# Shaping a minibinder against RimI

The most distinctive residue of this site is a phenylalanine just past the turn between two strands, which the binder surrounds with side chains. It belongs to the ribosomal protein S18 acetylase RimI from Solitalea, possibly represented here by a single domain. Nothing here is measured: the structures and all effects on binding are computed.

Target sequence: MLTYKKASLNDIPIIMDLAERSWKVTYKDIISAEQIEYMFNNSYSYDPLKNQMAEQGHTFLIAYEEENPVGFASFSLIGKTTFKLHKLYVVPETQGKGIGRYLVEAVIREVKRLGASILELNVNRYNAKAKAFYDRIGFEVYKEVDIPLGDFFLNDYILRKKL

Starting minibinder, 87 residues: EEEIFTMKDVFRFMKRIKNKDLTKEEIRELVIEFFKRLKRGIGFRPKNGNFMDKVLKIKDVEELRKYVQEFADRLLNYLDSHQVALD

Modelled complex:
Amino acid sequence: MLTYKKASLNDIPIIMDLAERSWKVTYKDIISAEQIEYMFNNSYSYDPLKNQMAEQGHTFLIAYEEENPVGFASFSLIGKTTFKLHKLYVVPETQGKGIGRYLVEAVIREVKRLGASILELNVNRYNAKAKAFYDRIGFEVYKEVDIPLGDFFLNDYILRKKL
Amino acid sequence: EEEIFTMKDVFRFMKRIKNKDLTKEEIRELVIEFFKRLKRGIGFRPKNGNFMDKVLKIKDVEELRKYVQEFADRLLNYLDSHQVALD
């Protein structure tokens, strides 16, 4: 049975553990433990997560299978009534169980309670698999954007679901 | 058909480019290969001119390493923000 809760600062260790497990499994034979630790400390250590929650206004939801944390998602207000989905993580051993969809639907429920008219997110235009996942949940292409990255642009869709 | 470009590709590249036994030419070839792979996988384009002109103008090998490592770090952050959980 799947449940979810809104994370507090006391739940940061759970989010850190979920991210670490995802990274260690996904990149096991490719990246060294030192590299994982380096990348983790930039994004998924206590201070970066605290900054996201406390300073940037990001809300985290943690999904549980029974009493086991299995994934998380984060979102924030970005306009008058527009929210943005920022992160979506599911531990690799539980993929194929609909946890990703469960988390996105939990985000939709939460932002609706907060008065949202739109939930949006970015997906790379060449990632057909990711786009198909969000299409099945009812997101549609809102527009195409170029994302600056150093001396280059990357190509995204902004997807939106009207609530 | 088209291979999916992921953070794995970036980590593999970063590991290879750190090998200090590589010649200047080998490093440049790795960089060219990486950017070609990136182009096919996620469709980037340069802000100005031809992207390889920008990268290949860097004549000092350690400066080239630094440039591509900094780009790779930013690319990892982008890819991390585009994760998707499959059902």

That phenylalanine is the target's Phe152, with Leu149 and Leu154 close by. The binder's first helix lies against target Trp23, Tyr27 and Ile30, its fourth helix runs past Leu149 and Met39, and its tail reaches toward Tyr89 and Tyr134. Each trial is made on, and compared with, the best design so far, called the template.

## The target's strands and the binder's first helix

Where glutamate in place of Arg45 and tryptophan in place of Tyr78 are introduced, the binder's predicted affinity falls sharply. No reliable bound structure emerges. In the template, Arg45 forms a salt bridge with target Asp146, while Tyr78 hydrogen-bonds to target Asn124 and Asp156. Glutamate would face a like charge, and tryptophan is bulkier and lacks the hydroxyl, so either could be responsible.

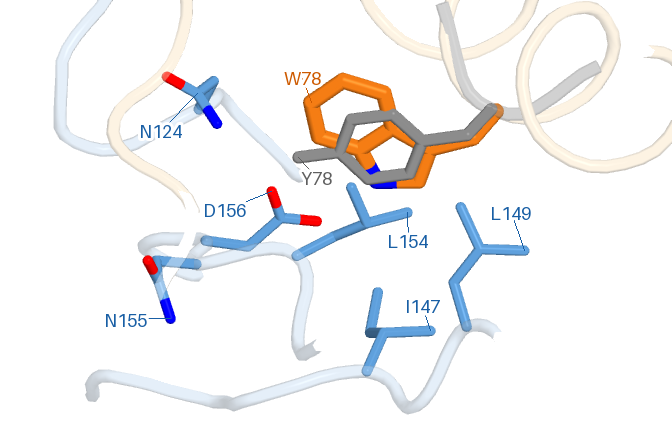
Tryptophan in place of Tyr78 near target Asn124, Ile147, Leu154 and Asp156, with the old side chain gray, the new one orange and target residues blue. These views use one predicted model apiece and draw its polar contacts as dashes; the text goes by what most predictions agree on, which may be fewer bonds.

Predicted binding, given isoleucine in place of Leu75, drops. Both side chains touch target Leu149, but binder Pro46 loses target Phe152, and binder Lys47 loses its hydrogen bond to the backbone of target Gly150. Isoleucine branches closer to the main chain, which may disturb the fit around the turn.

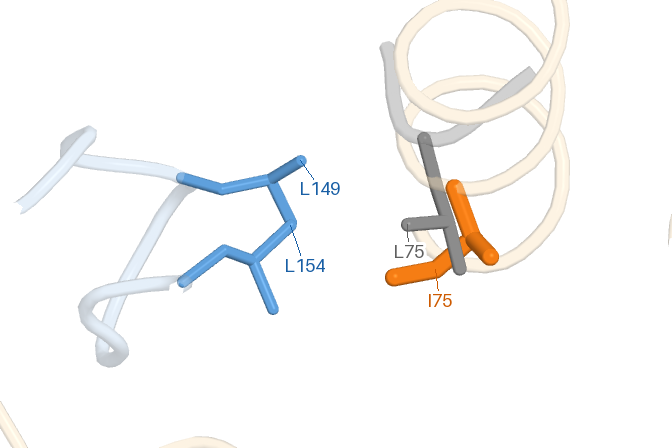
Isoleucine in place of Leu75, with target Leu149 and Leu154.

If valine in place of Ile4 is engineered into the binder, the target is expected to find it an essentially unchanged partner. Near the start of the chain, isoleucine has no steady contact and valine only grazes target Asn127, so little seems to be at stake. The template keeps Ile4.

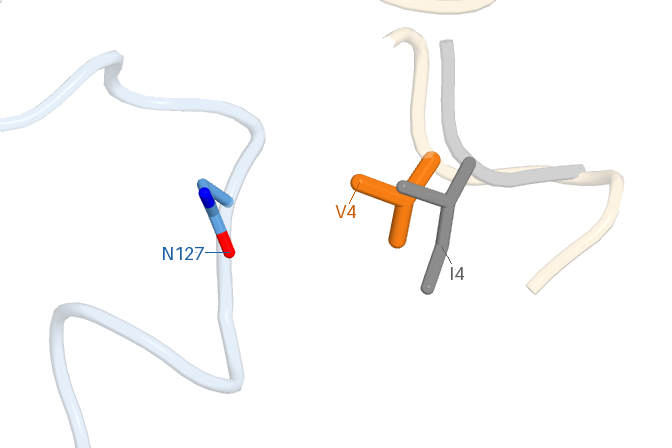
Valine in place of Ile4, beside target Asn127.

Carrying phenylalanine in place of Gly43 and aspartate in place of Leu75, the binder is predicted to bind far worse than the template. The complex can no longer be modelled with confidence. Gly43, in a loop, only brushes target Tyr126, Phe153 and Asn155, and a ring may not fit there. Aspartate would also put a charge against the nonpolar target Leu149. The two effects cannot be separated.

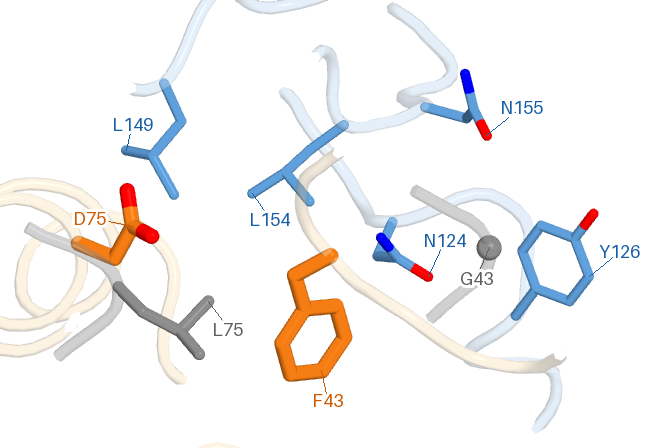
Phenylalanine in place of Gly43 and aspartate in place of Leu75, laid onto the earlier design's pose, with target Tyr126, Leu149 and Asn155.

Phenylalanine in place of Leu75, together with isoleucine in place of Asp80, is expected to weaken binding greatly. The bound position becomes uncertain. Asp80 hydrogen-bonds to target Tyr44 and Tyr89 and pairs with target Lys87, none of which an isoleucine side chain can do. The ring at 75 may also be too large beside target Leu149.

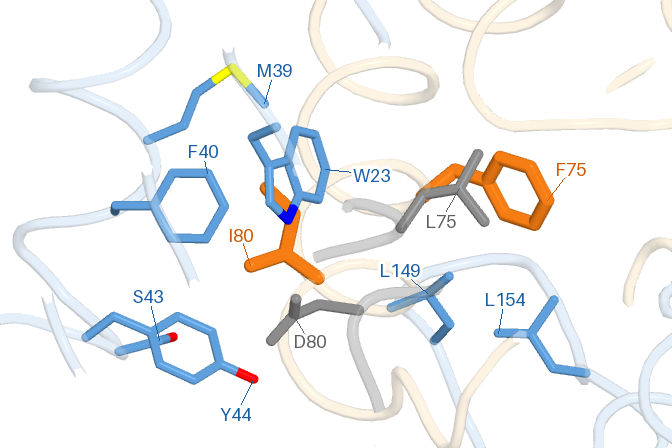
Isoleucine in place of Asp80 and phenylalanine in place of Leu75, with target Met39, Tyr44, Leu149 and Leu154.

Where arginine in place of Lys15 and threonine in place of Leu76 are combined, predicted affinity is roughly preserved. Lysine only skims target Ile30, whereas arginine hydrogen-bonds to its backbone. Threonine keeps leucine's contact with target Met39. Both replacements may be tolerated, or their effects may cancel, and neither is kept.

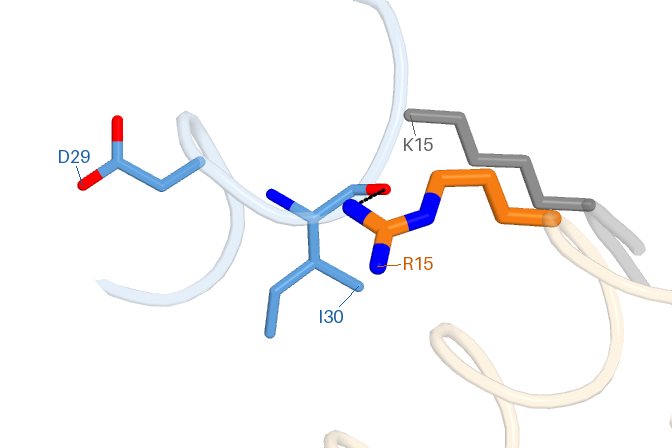
Arginine in place of Lys15, near target Asp29 and Ile30.

Modelled binding, given alanine in place of Gly41 and glutamine in place of Leu75, drops steeply. No dependable pose is found. Gly41, in the second helix, lightly touches target Tyr126 and may have no room for a methyl group. Glutamine would bring a polar amide to target Leu149, a likely cost that this pair does not isolate.

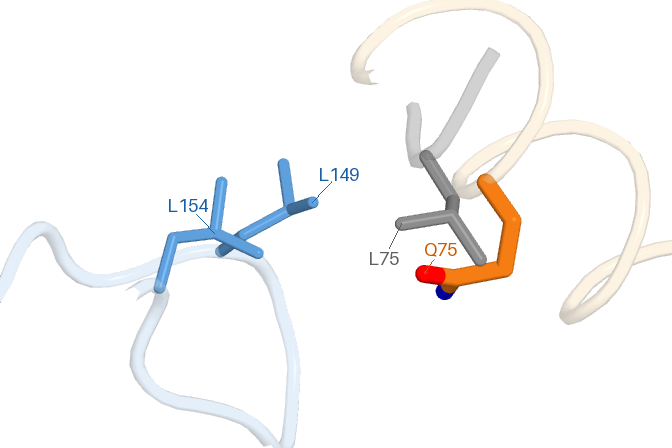
Glutamine in place of Leu75, with target Leu149 and Leu154.

If leucine in place of Phe11 and tyrosine in place of Phe35 are built in, the target is predicted to find the binder a looser partner. Leucine still meets target Tyr27, Ile31 and Met39 but no longer reaches Trp23. Tyrosine stays against target Phe152, yet binder Lys47 loses its contacts with target Pro148 and the Gly150 backbone. Either the smaller side chain at 11 or the added hydroxyl at 35 could explain the decline.

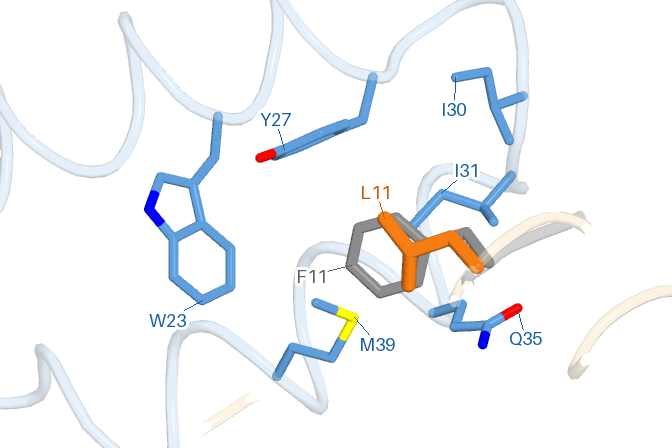
Leucine in place of Phe11, among target Trp23, Tyr27, Ile31 and Met39.

## Around target Asn124 and the binder's tail

Carrying methionine in place of Ile42, the binder is predicted to bind much like the template. This residue of the second helix still touches target Asn124 and Leu154, though its backbone hydrogen bond to Asn124 is no longer seen. Elsewhere, binder Phe44 gains target Leu154 while the first helix loses target Trp23. These shifts may balance, and methionine is not adopted.

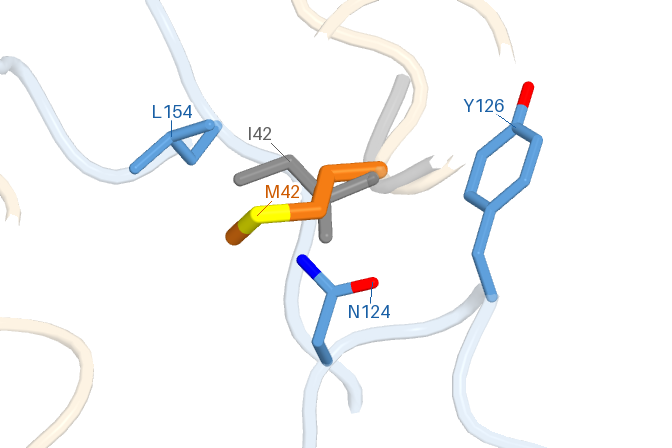
Methionine in place of Ile42, with target Asn124, Tyr126 and Leu154.

Proline in place of Gln83, together with asparagine in place of Leu86, is expected to improve binding. Both lie in the tail. Gln83 rests on target Tyr89, whereas proline nestles among target Leu85, Lys87, Leu121 and Tyr134, with a backbone hydrogen bond to the last. Residue 86 trades contact with target Lys129 for a backbone hydrogen bond to target Gln95.

The tail evidently settles differently, and binder Asp80 gains a backbone hydrogen bond to target Lys87. Proline's rigid, nonpolar ring plausibly suits its new surroundings, but the credit belongs to the pair. Both replacements enter the template.

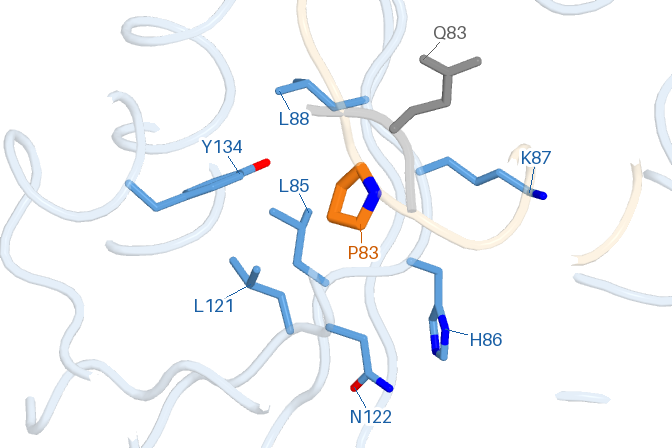
Proline in place of Gln83, with the old binder laid onto the new pose, among target Leu85, Lys87, Leu121 and Tyr134.

Where alanine in place of Ile42 is introduced, predicted affinity climbs. In the current template, isoleucine has already lost target Leu154 and touches only Asn124. Alanine gives up that packing but keeps the backbone hydrogen bond to Asn124. Since methionine brought no gain earlier, bulk seems unnecessary here, although the contacts do not explain the improvement. Ala42 is carried forward.

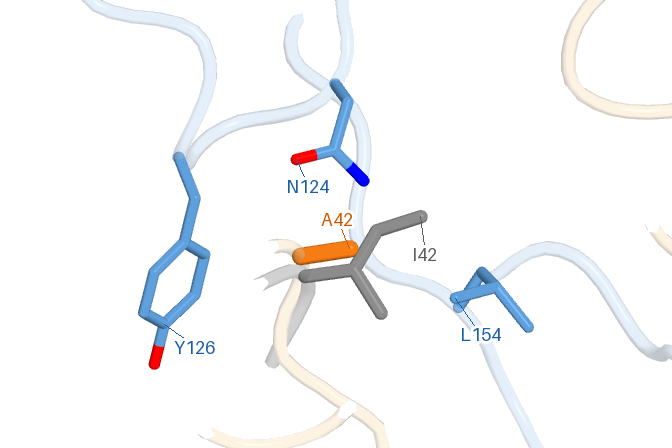
Alanine in place of Ile42, with target Asn124, Tyr126 and Leu154.

Predicted binding, given glutamate in place of Lys18 and glutamine in place of His82, stays about level. In the first helix, Lys18's salt bridge to target Glu34 gives way to a faint contact with target Gln35. In the tail, glutamine keeps histidine's hydrogen bond to target Asp156, leaves Asn122 and bonds to the backbone of Asn124. The template is unchanged.

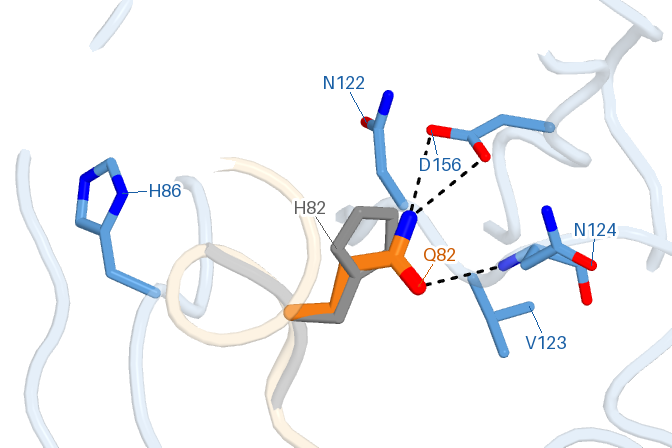
Glutamine in place of His82, with target Asn122, Val123, Asn124 and Asp156.

If glutamine in place of His82 is engineered in alone, the target is again expected to find an essentially unchanged partner. Glutamine makes the same hydrogen bonds to target Asn124 and Asp156, so either polar side chain seems to serve. The comparison also suggests that the salt bridge from binder Lys18 contributes little. His82 stays in the template.

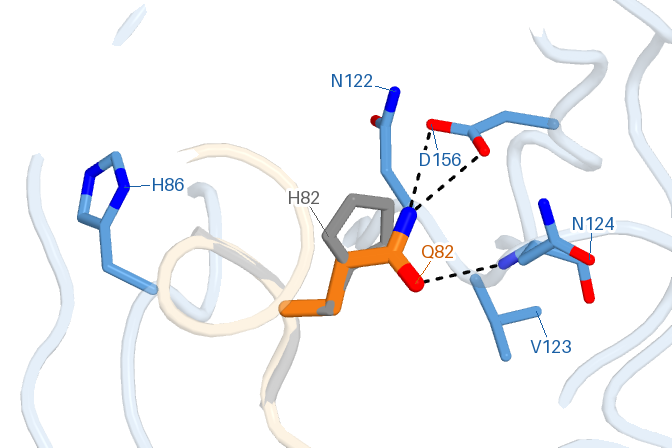
Glutamine in place of His82 as a single replacement, with target Val123, Asn124 and Asp156.

## The fourth helix and the surroundings of target Phe152

Carrying lysine in place of Leu75 and arginine in place of Asn86, the binder is predicted to bind much worse than the template. It cannot be placed on the target with any certainty. Lysine would bring a charge to target Leu149, while the long arginine could disrupt Asn86's hydrogen bonds to target Ser22 and Gln95. Either replacement may account for the loss.

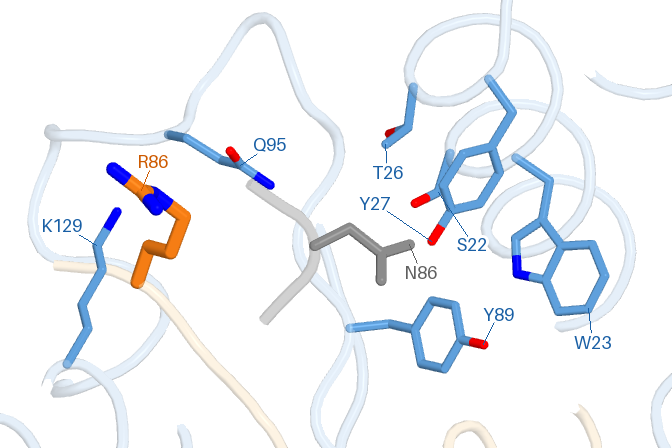
Arginine in place of Asn86, laid onto the earlier design's pose, with target Ser22, Tyr89, Gln95 and Lys129.

Valine in place of Leu76 is expected to leave binding about as it is. Like threonine before it, valine still reaches target Met39, so a shorter, branched side chain appears sufficient. A few contacts elsewhere lapse at no evident cost. The template retains leucine.

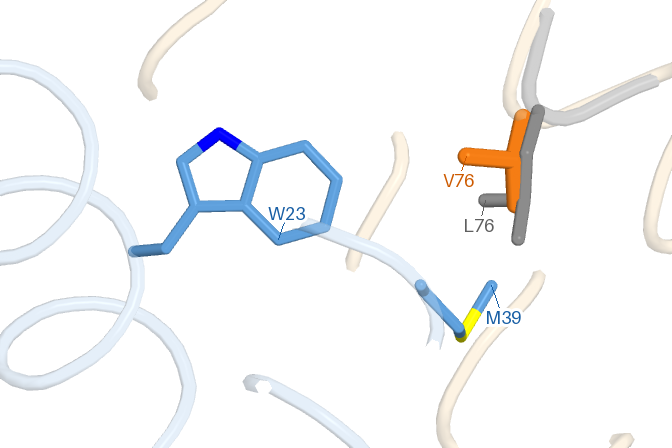
Valine in place of Leu76, with target Trp23 and Met39.

Where lysine in place of Phe11 and glutamate in place of Phe35 are introduced, predicted affinity falls a long way. Lysine still lies along target Tyr27, Ile30 and Ile31 and also reaches Trp23, but it brings a charge into a largely nonpolar patch. Glutamate loses steady contact with target Phe152, and binder Pro46 comes away from that ring too. Both replacements probably suit their surroundings poorly, though their shares are unknown.

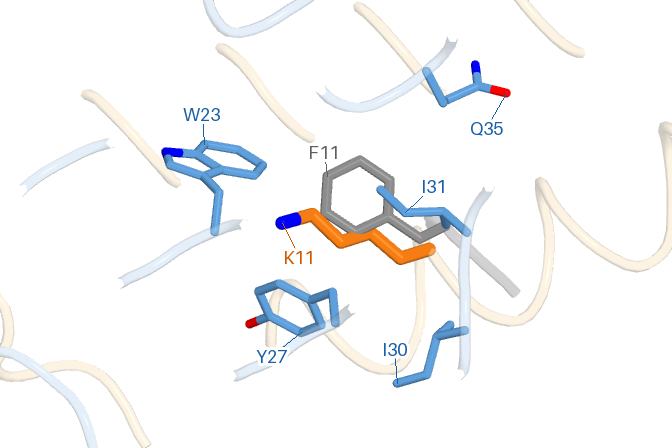
Lysine in place of Phe11, with target Trp23, Tyr27, Ile30 and Ile31.

Modelled binding, given leucine in place of Phe44 and glutamine in place of His82, rises. In the loop after the second helix, phenylalanine touches only target Phe152, whereas leucine meets both Phe152 and Leu154. Glutamine repeats its bonds to target Asn124 and Asp156. Because glutamine alone was neutral on this template, leucine is the likelier source of the gain, perhaps by fitting better between its nonpolar neighbours. Both replacements join the template.

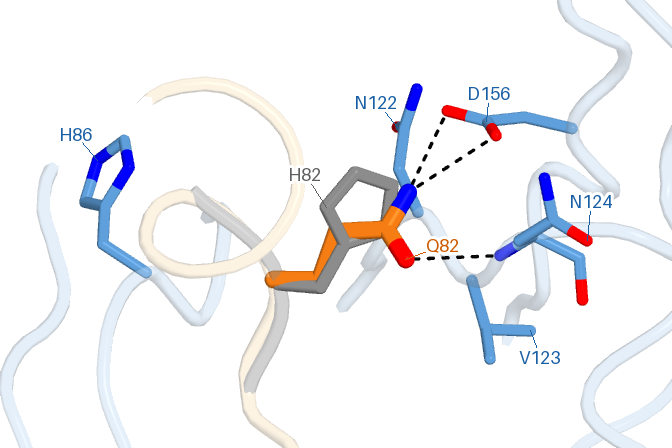
Glutamine in place of His82, with target Val123, Asn124 and Asp156.

If methionine in place of Leu44 and alanine in place of Leu76 are engineered in, the target is predicted to find the binder a looser partner. Methionine keeps the contacts with target Phe152 and Leu154, but alanine scarcely reaches target Met39. Alanine may be too short where valine sufficed, though methionine's flexibility could also carry a cost. Neither is kept.

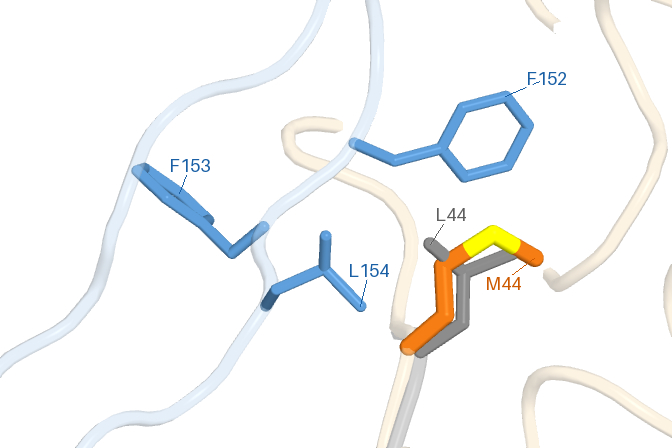
Methionine in place of Leu44, with target Phe152, Phe153 and Leu154.

## The whole interface

The best design carries Ala42, Leu44, Gln82, Pro83 and Asn86. Its complex is modelled with confidence, and it is predicted to bind far better than the starting design.

Final sequence: EEEIFTMKDVFRFMKRIKNKDLTKEEIRELVIEFFKRLKRGAGLRPKNGNFMDKVLKIKDVEELRKYVQEFADRLLNYLDSQPVAND

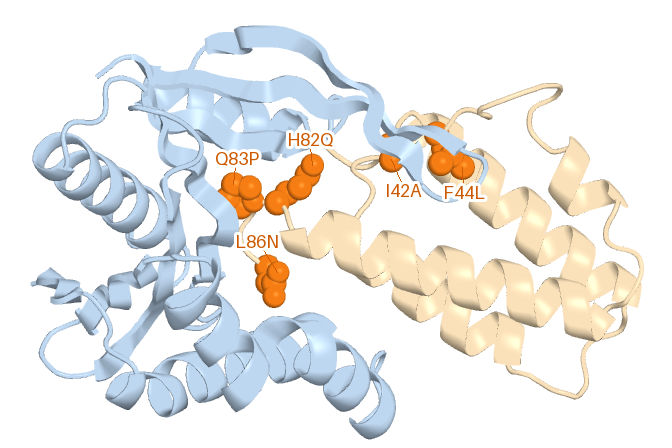
The final complex, with the target pale blue, the binder pale orange and the side chains that differ from the start as orange spheres.

The predictions favor nonpolar cover for target Leu149, Phe152 and Leu154, supplied by binder Phe35, Leu44, Pro46, Phe71 and Leu75. Leucine is preferred at 75, where even isoleucine does worse. On the target's helices, they favor keeping Phe11 against Tyr27, Ile30 and Ile31, and a side chain at 76 long enough to reach Met39.

Around these patches, the favored design offers matched polar partners: binder Arg45 for target Asp146, Lys47 for the backbone of the turn, Tyr78 and Gln82 for Asn124 and Asp156, and Asp80 for Tyr44, Tyr89 and Lys87. The predictions also favor a small residue at 42 and the pairing of Pro83 with Asn86 in the tail.

The changes to avoid, judged mostly from paired replacements, are charges at binder positions 11, 35 and 75, a polar or aromatic side chain at 75, larger residues at Gly41 and Gly43, and loss of the polar groups at 45, 78 and 80.